# Nanobody variants against a bacterial monooxygenase

Target monooxygenase: MYCVMWTYQVPAELTKPAIQKQFTEVADRYPGIPGLIRKYFGFTEDGTSVIGIYLWTSKAAADEFYSPEWIAGVTHRWGAAPVKNEWEVTVVAESAEGKLVIN

Starting nanobody, numbered sequentially: QVQLQESGGGLVQPGGSLRLSCAASGLTSDDYVWSWYRQAPGKERELVATTDGLFGYNQYADSVKGRFTISRDNAKNTVSLQMNSLKPEDTAVYYCNLRVYYGFSYEDYWGQGTQVTVSS

This is the structural model for those sequences.
Amino acid sequence: MYCVMWTYQVPAELTKPAIQKQFTEVADRYPGIPGLIRKYFGFTEDGTSVIGIYLWTSKAAADEFYSPEWIAGVTHRWGAAPVKNEWEVTVVAESAEGKLVIN
Amino acid sequence: QVQLQESGGGLVQPGGSLRLSCAASGLTSDDYVWSWYRQAPGKERELVATTDGLFGYNQYADSVKGRFTISRDNAKNTVSLQMNSLKPEDTAVYYCNLRVYYGFSYEDYWGQGTQVTVSS
Repeated sequence: MYCVMWTYQVPAELTKPAIQKQFTEVADRYPGIPGLIRKYFGFTEDGTSVIGIYLWTSKAAADEFYSPEWIAGVTHRWGAAPVKNEWEVTVVAESAEGKLVIN
Repeated sequence: QVQLQESGGGLVQPGGSLRLSCAASGLTSDDYVWSWYRQAPGKERELVATTDGLFGYNQYADSVKGRFTISRDNAKNTVSLQMNSLKPEDTAVYYCNLRVYYGFSYEDYWGQGTQVTVSS
């Protein structure tokens, strides 16, 4: 498994409610993406940034999705290039279901 | 101003095929999602298939998976729906939809609808 986090600076003209509405509206685009297990949409507590956290089956699936076109599109939408952080996921603990997944 | 023009509906026997098409004029964005919806008499409109211009993936309603194929031609700003192995329950008015994202807002554009009738 492979995790990718994208951090976006919130443009001064956008409000949290407007961004939240857009998150809800675009969420339907993600079900069925090959190799995508889960995506989280979030805000930093100080409201200056938003976070997209993606859990992928593999790095290869992530790399295929984050095409140059995708990066250019999100850079244009947010007005600046987002910051990427990424890591291999080797263990998952599923507390609500009482499961432990070791990769 | 974005405008949509649909074509390709008609009457077909069960097991037959139809191809729907929709063309957009006035499109100036590359961040959009094409969808096909359908509405049978007395029923709510339901999503049939999507193709995401930026994400590059297609999605299908379970009822049409393996029978219907959505495709797009970005150079011509068109979407098509190939409908194979048609069943009487596929009878509906089919609508193309284009959702165009403008930063943090979007606009939905709709075709006028085209009738598909599957009847023996």

All structures and binding outcomes here came from prediction, not measurement.

## CDR2 and its flanking loops

The first variant combined F55W and Y101N. Phe55 lay against target Arg29, Tyr30, Ile33, Phe65 and Trp70, and Tyr101 against target Val26 and Arg29. Our calculations indicated that the pair disfavored complex formation, so the starting design remained the reference. No reliable pose emerged. Tryptophan may have been too bulky, or asparagine too small.

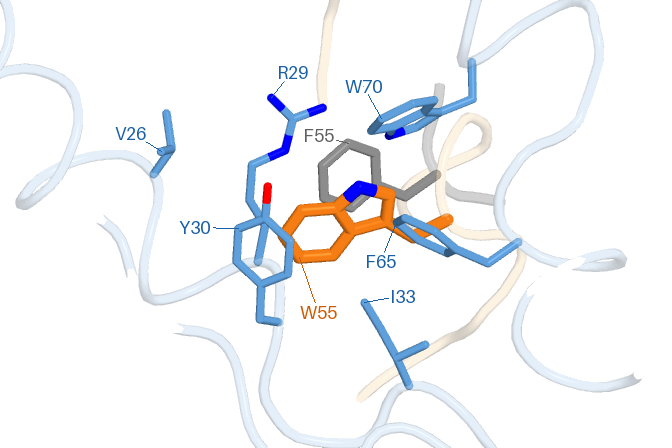
F55W on the earlier pose near target Arg29, Phe65 and Trp70, with the old side chain gray, the new orange and target residues blue. Here and below, any dashes link polar atoms that lie close in one sampled model; the discussion ignores those that don't recur across predictions.

D31V and Q59H replaced an aspartate salt-bridged to target Arg29 and Arg77 and a glutamine hydrogen-bonded to the target backbone at Asp28, Arg29 and Pro31. Bearing both, the binder was predicted to bind less strongly. Its placement was uncertain, but valine could not have supplied the salt bridges.

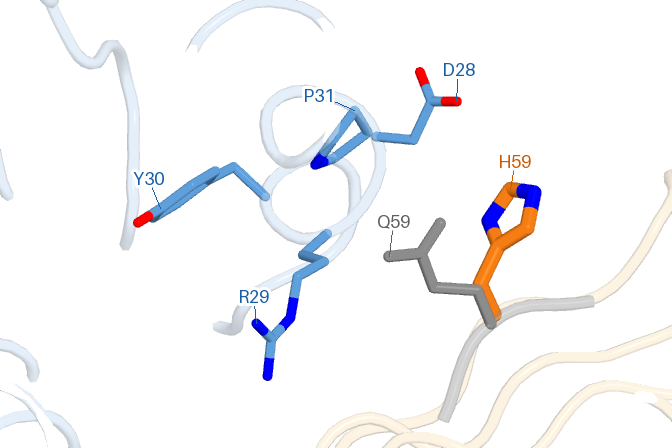
Q59H on the earlier pose, beside target Asp28, Arg29 and Pro31.

## CDR3 and its partner replacements

G103E and F104V altered a glycine that grazed target Gln22 and Arg77 and a phenylalanine nestled among target Leu14, Ile19, Gln22, Arg77 and Trp78. Placed in the reference, they shifted predicted binding unfavorably. The complex was unresolved, though valine probably covered less of this patch.

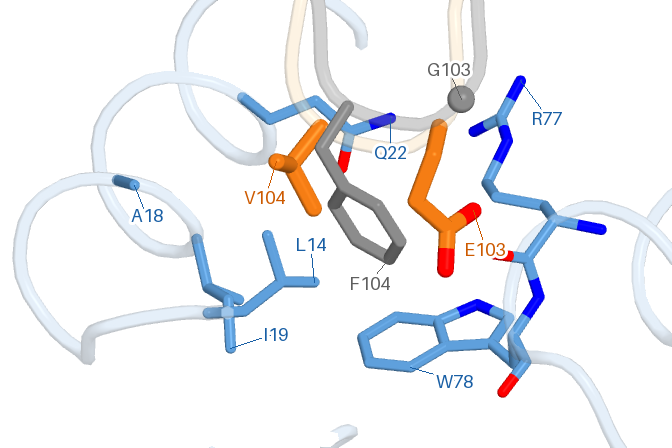
F104V and G103E on the earlier pose, near target Leu14, Gln22, Arg77 and Trp78.

D31E lengthened the acid bridging target Arg29 and Arg77, while G103R gave the lightly touching glycine a side chain. The change helped predicted binding, and this variant became the reference. Glu31 kept both bridges. Arg103 formed a salt bridge with target Glu13 and lay along target Arg77, hydrogen-bonding to it. These added contacts plausibly helped, although neither replacement was tested alone.

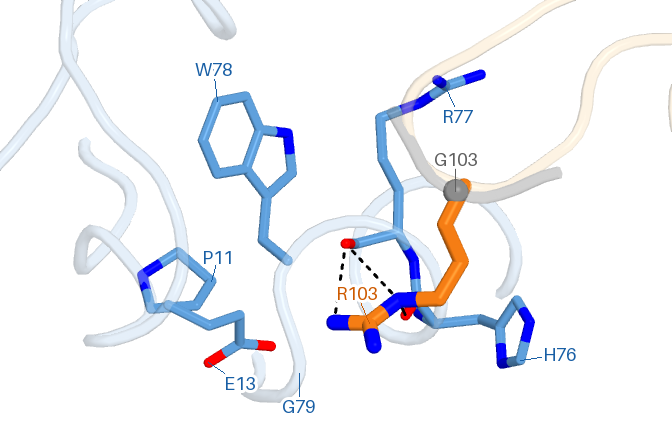
G103R beside target Glu13, Arg77 and Trp78.

Y57F removed the hydroxyl from a ring resting on target Gly32, Ile33 and Pro34, and R103Y replaced the arginine engaging target Glu13 and Arg77. Together they greatly impaired modelled binding. With no dependable pose, the loss of polar groups was only a possible explanation.

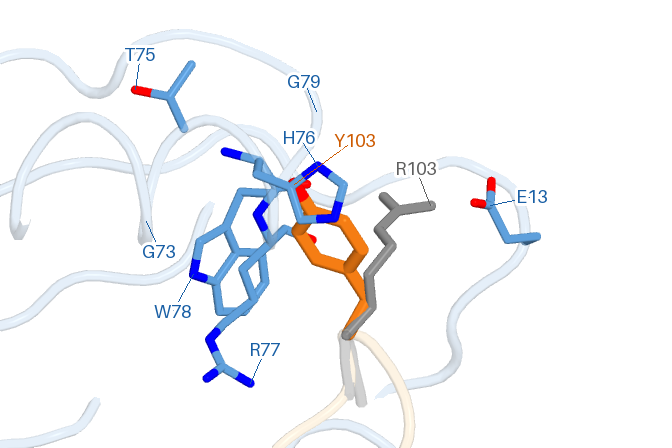
R103Y on the earlier pose, near target Glu13, His76 and Arg77.

V33T and Y106K changed a valine brushing target Arg29 and a tyrosine leaning on target Glu25. The predicted interaction kept about the same strength, and the reference stood. Thr33 remained marginal, while Lys106 hydrogen-bonded to target Glu25 and formed a salt bridge with target Asp28. Hydrogen bonds lost from binder Gln59 and Tyr102 may have offset this.

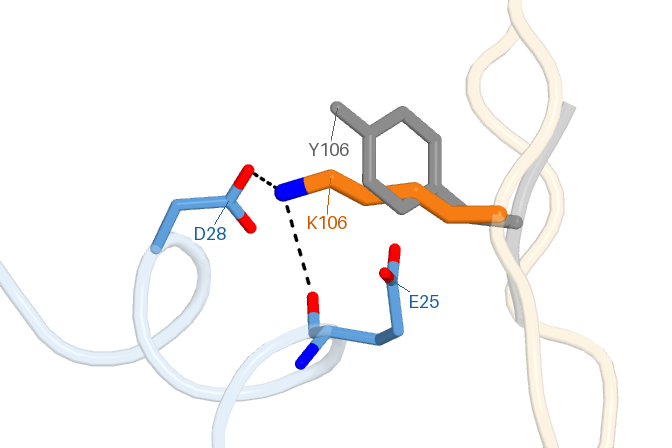
Y106K near target Glu25 and Asp28, with the old binder laid onto the new pose.

## Around target Arg29 and Arg77

V33I enlarged the valine at the edge of target Arg29, and F55N replaced the ring in the pocket lined by target Tyr30, Ile33, Phe65 and Trp70. Calculations indicated that this strongly disfavored complex formation. No trustworthy pose resulted, and a small polar amide seemed ill-suited to so hydrophobic a site.

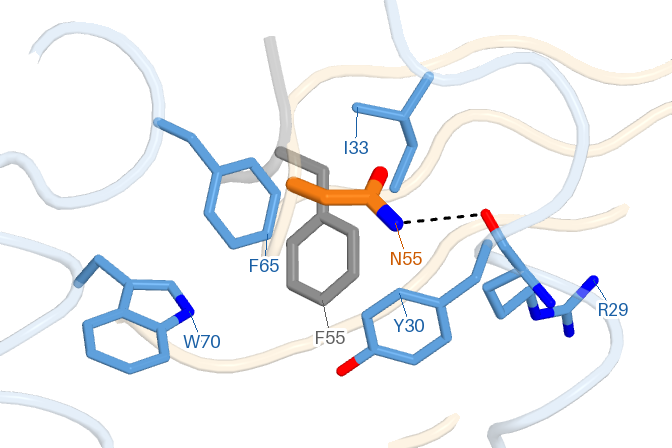
F55N among target Arg29, Tyr30, Ile33, Phe65 and Trp70.

Y101W and Y106R replaced the tyrosines against target Val26 and Arg29 and against target Glu25, respectively. This variant was expected to bind less strongly. Trp101 additionally reached target Arg77, and Arg106 hydrogen-bonded to the target Glu25 backbone. However, binder residues 102 and 103 lost their backbone hydrogen bonds to target Arg77, perhaps because the larger ring displaced the loop.

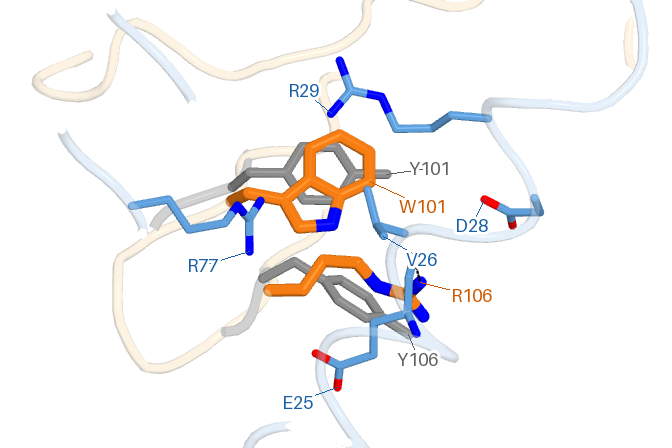
Y101W and Y106R near target Glu25, Val26, Arg29 and Arg77.

G53R altered a glycine without lasting target contact, and Y102L a tyrosine whose backbone hydrogen-bonded to target Arg77. In the reference, they shifted predicted binding favorably and were both carried forward. Arg53 made no persistent contact either, and Leu102 kept the backbone bond. The contacts did not explain the gain.

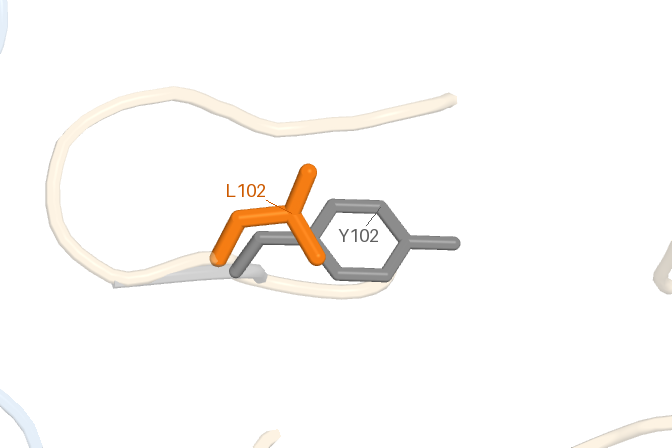
Y102L, with no target residue close enough to draw.

## CDR2 and the target loop at Pro31

E31Q neutralized the acid paired with target Arg29 and Arg77. Alongside it, Y57E replaced a tyrosine now hydrogen-bonded to the target Arg29 backbone and touching target Ile33 and Pro34. The change badly hurt predicted binding. The pose was indeterminate, but glutamine could not have preserved the charge pairing.

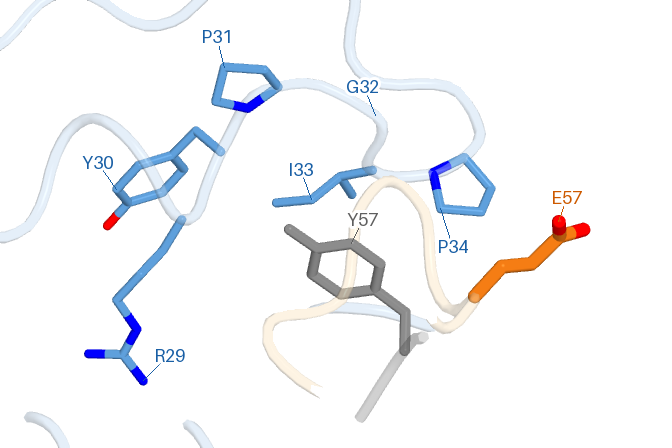
Y57E on the earlier pose, near target Arg29, Ile33 and Pro34.

Y57E was next paired with R99K, at an arginine that only skimmed target Glu25. This combination sharply impaired computed binding. Again no pose was reliable. Since Arg99 made so little contact, suspicion fell on Glu57, whose charge would face backbone carbonyls and nonpolar side chains.

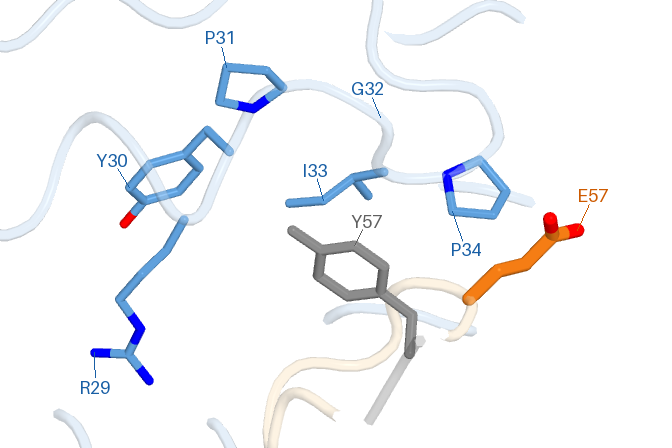
Y57E on the earlier pose, beside target Pro31, Gly32 and Ile33.

L54I reshaped a leucine touching target Trp70 and Gly73, while Y57H put a smaller ring by target Arg29, Ile33 and Pro34. The modelled interaction gained greatly in strength, making this the reference. Ile54 met target Glu69 and Trp70. His57 hydrogen-bonded to the target backbone at Arg29 and Pro31 and rested against target Gly32 and Ile33. A compact polar ring seemed to suit this exposed backbone, though Ile54 may have contributed.

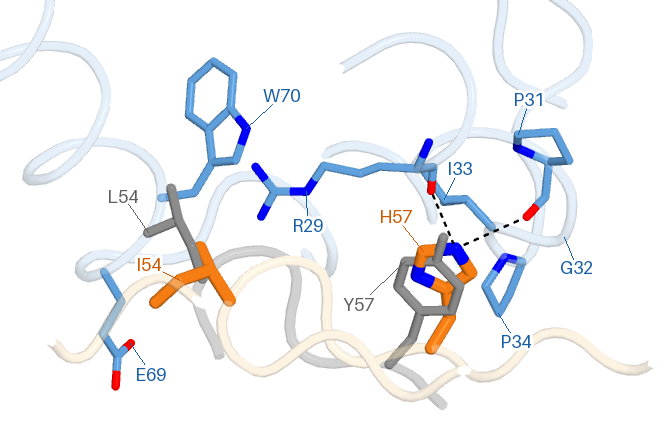
Y57H and L54I near target Arg29, Pro31, Ile33, Glu69 and Trp70.

## Across the three loops

D52S removed an acid salt-bridged to target Arg29, and F104H changed the ring against target Leu14, Gln22, Arg77 and Trp78. Our calculations indicated that complex formation was heavily disfavored. The binder could not be placed reliably. Either the missing charge or the more polar ring could have been responsible.

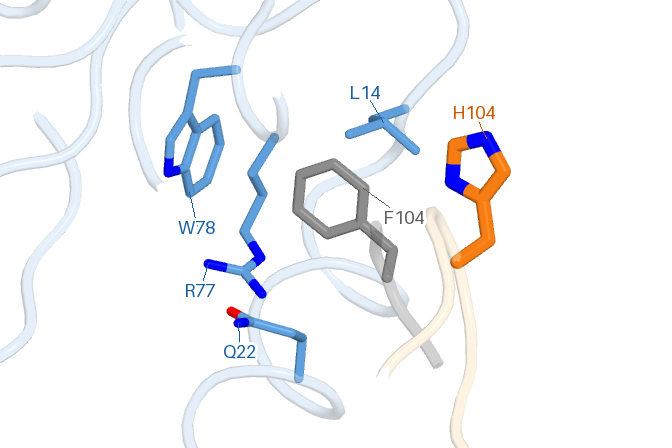
F104H on the earlier pose, among target Leu14, Gln22, Arg77 and Trp78.

V33L and S105Y enlarged a valine now resting against target Arg29 and a serine just reaching target Glu25. With both, the binder was predicted to bind less strongly. Leu33 lost steady contact, Tyr105 stayed peripheral, and binder Gln59 lost its bond to the target Asp28 backbone. The extra bulk apparently added no useful contact.

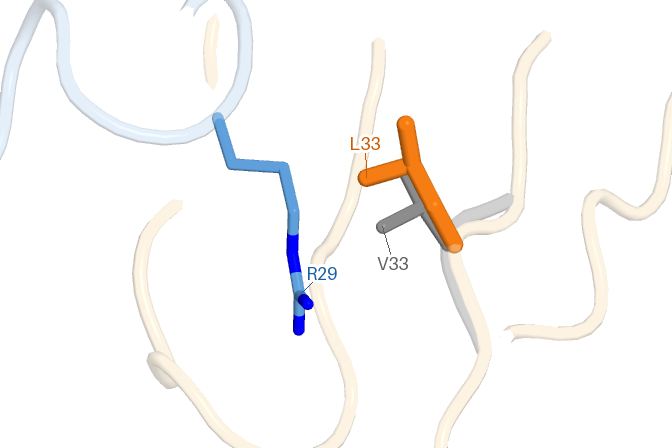
V33L beside target Arg29.

I54Y replaced the isoleucine against target Glu69 and Trp70, and H57F the histidine bonded to the target backbone at Arg29 and Pro31. Together they shifted predicted binding very unfavorably. Tyr54 gained a hydrogen bond to the target Trp70 backbone. Phe57 touched target Gly32, Ile33 and Pro34 but lacked histidine's hydrogen bonds, a likely cost.

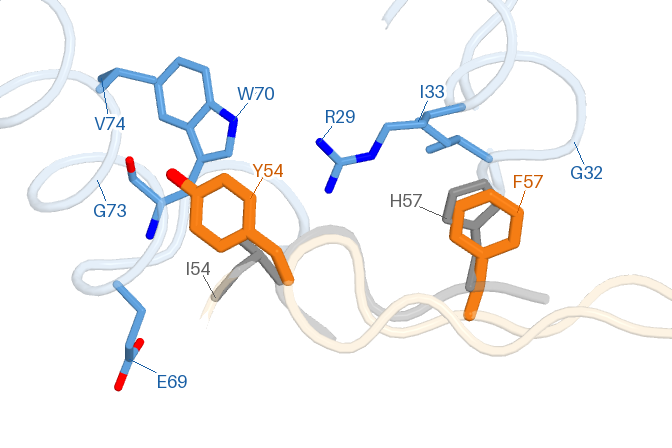
H57F and I54Y near target Arg29, Gly32, Ile33 and Trp70.

R103Y and F104V replaced an arginine now bonded to the target backbone at His76 and Arg77 and the phenylalanine spanning target Leu14, Gln22, Arg77 and Trp78. The change hurt computed binding severely. Tyr103 hydrogen-bonded to target Glu13 instead. Val104 made a backbone bond with target Arg77 but no longer reached target Gln22. The new bonds apparently could not replace the arginine's grip and the ring's coverage.

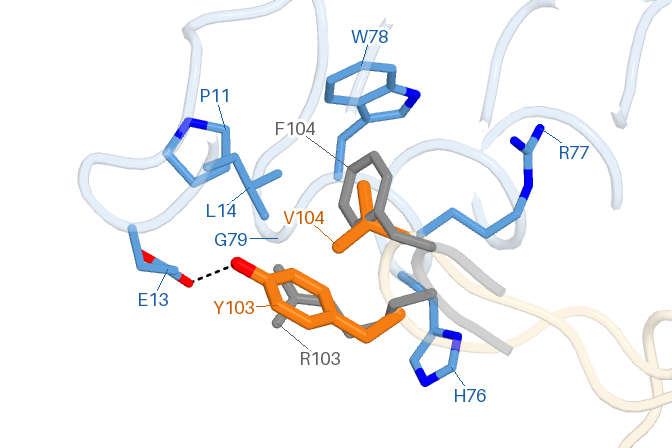
R103Y and F104V near target Glu13, Leu14, Arg77 and Trp78.

E31T removed the acid between target Arg29 and Arg77, while F55L replaced the ring in the target's aromatic pocket. The pair greatly impaired predicted binding. Thr31 made no stable contact, and Leu55 kept target Arg29, Tyr30 and Phe65 but lost Ile33 and Trp70. Both losses probably mattered.

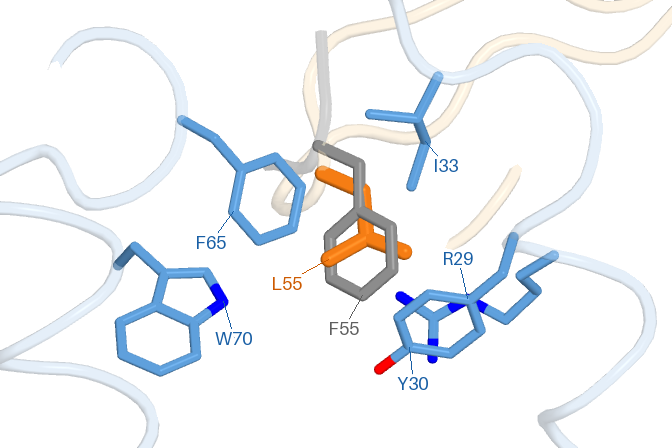
F55L among target Arg29, Tyr30, Ile33, Phe65 and Trp70.

F55V shrank the same pocket residue, and L102F enlarged a leucine by now scarcely touching target Arg77. The predicted interaction lost much of its strength. Phe102 made a backbone hydrogen bond to target Arg77, but Val55 reached only target Ile33 and Phe65, probably leaving the pocket underfilled.

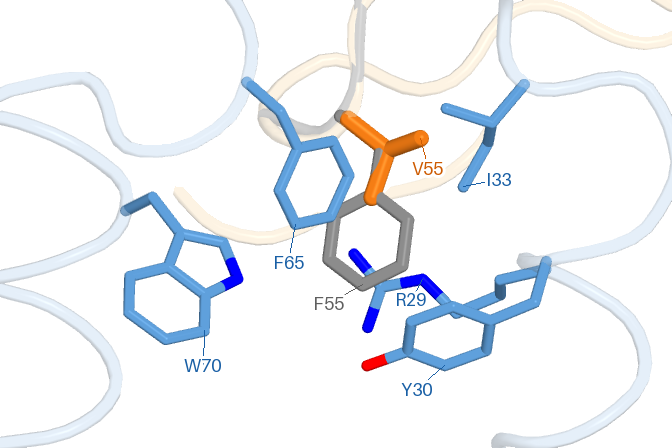
F55V near target Tyr30, Ile33, Phe65 and Trp70.

## The resulting interface

The best design carried D31E, G53R, L54I, Y57H, Y102L and G103R. It had a confidently modelled interface and was predicted to bind far better than the start.

Its sequence: QVQLQESGGGLVQPGGSLRLSCAASGLTSDEYVWSWYRQAPGKERELVATTDRIFGHNQYADSVKGRFTISRDNAKNTVSLQMNSLKPEDTAVYYCNLRVYLRFSYEDYWGQGTQVTVSS

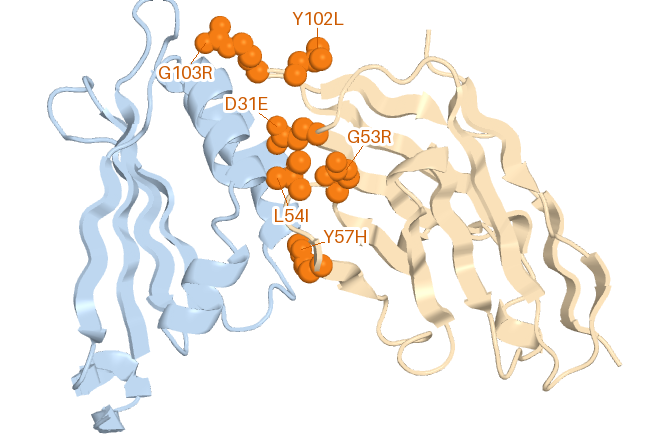
The whole final complex, with the target pale blue, the binder pale orange and side chains differing from the start as orange spheres.

The predictions favored acids at binder positions 31 and 52 around target Arg29, with Glu31 also reaching target Arg77. They favored phenylalanine at 55 in the pocket by target Phe65 and Trp70, and at 104 against target Leu14 and Trp78. Hydrogen bonds to the target backbone came from His57, Gln59 and Arg103, while Val33, Ile54, Tyr101 and Tyr106 supplied supporting packing.

Because replacements came in pairs, these preferences remained inferences. The predictions argued against neutralizing the acids, replacing either phenylalanine, placing an acid or a purely nonpolar ring at 57, and exchanging Arg103 for tyrosine.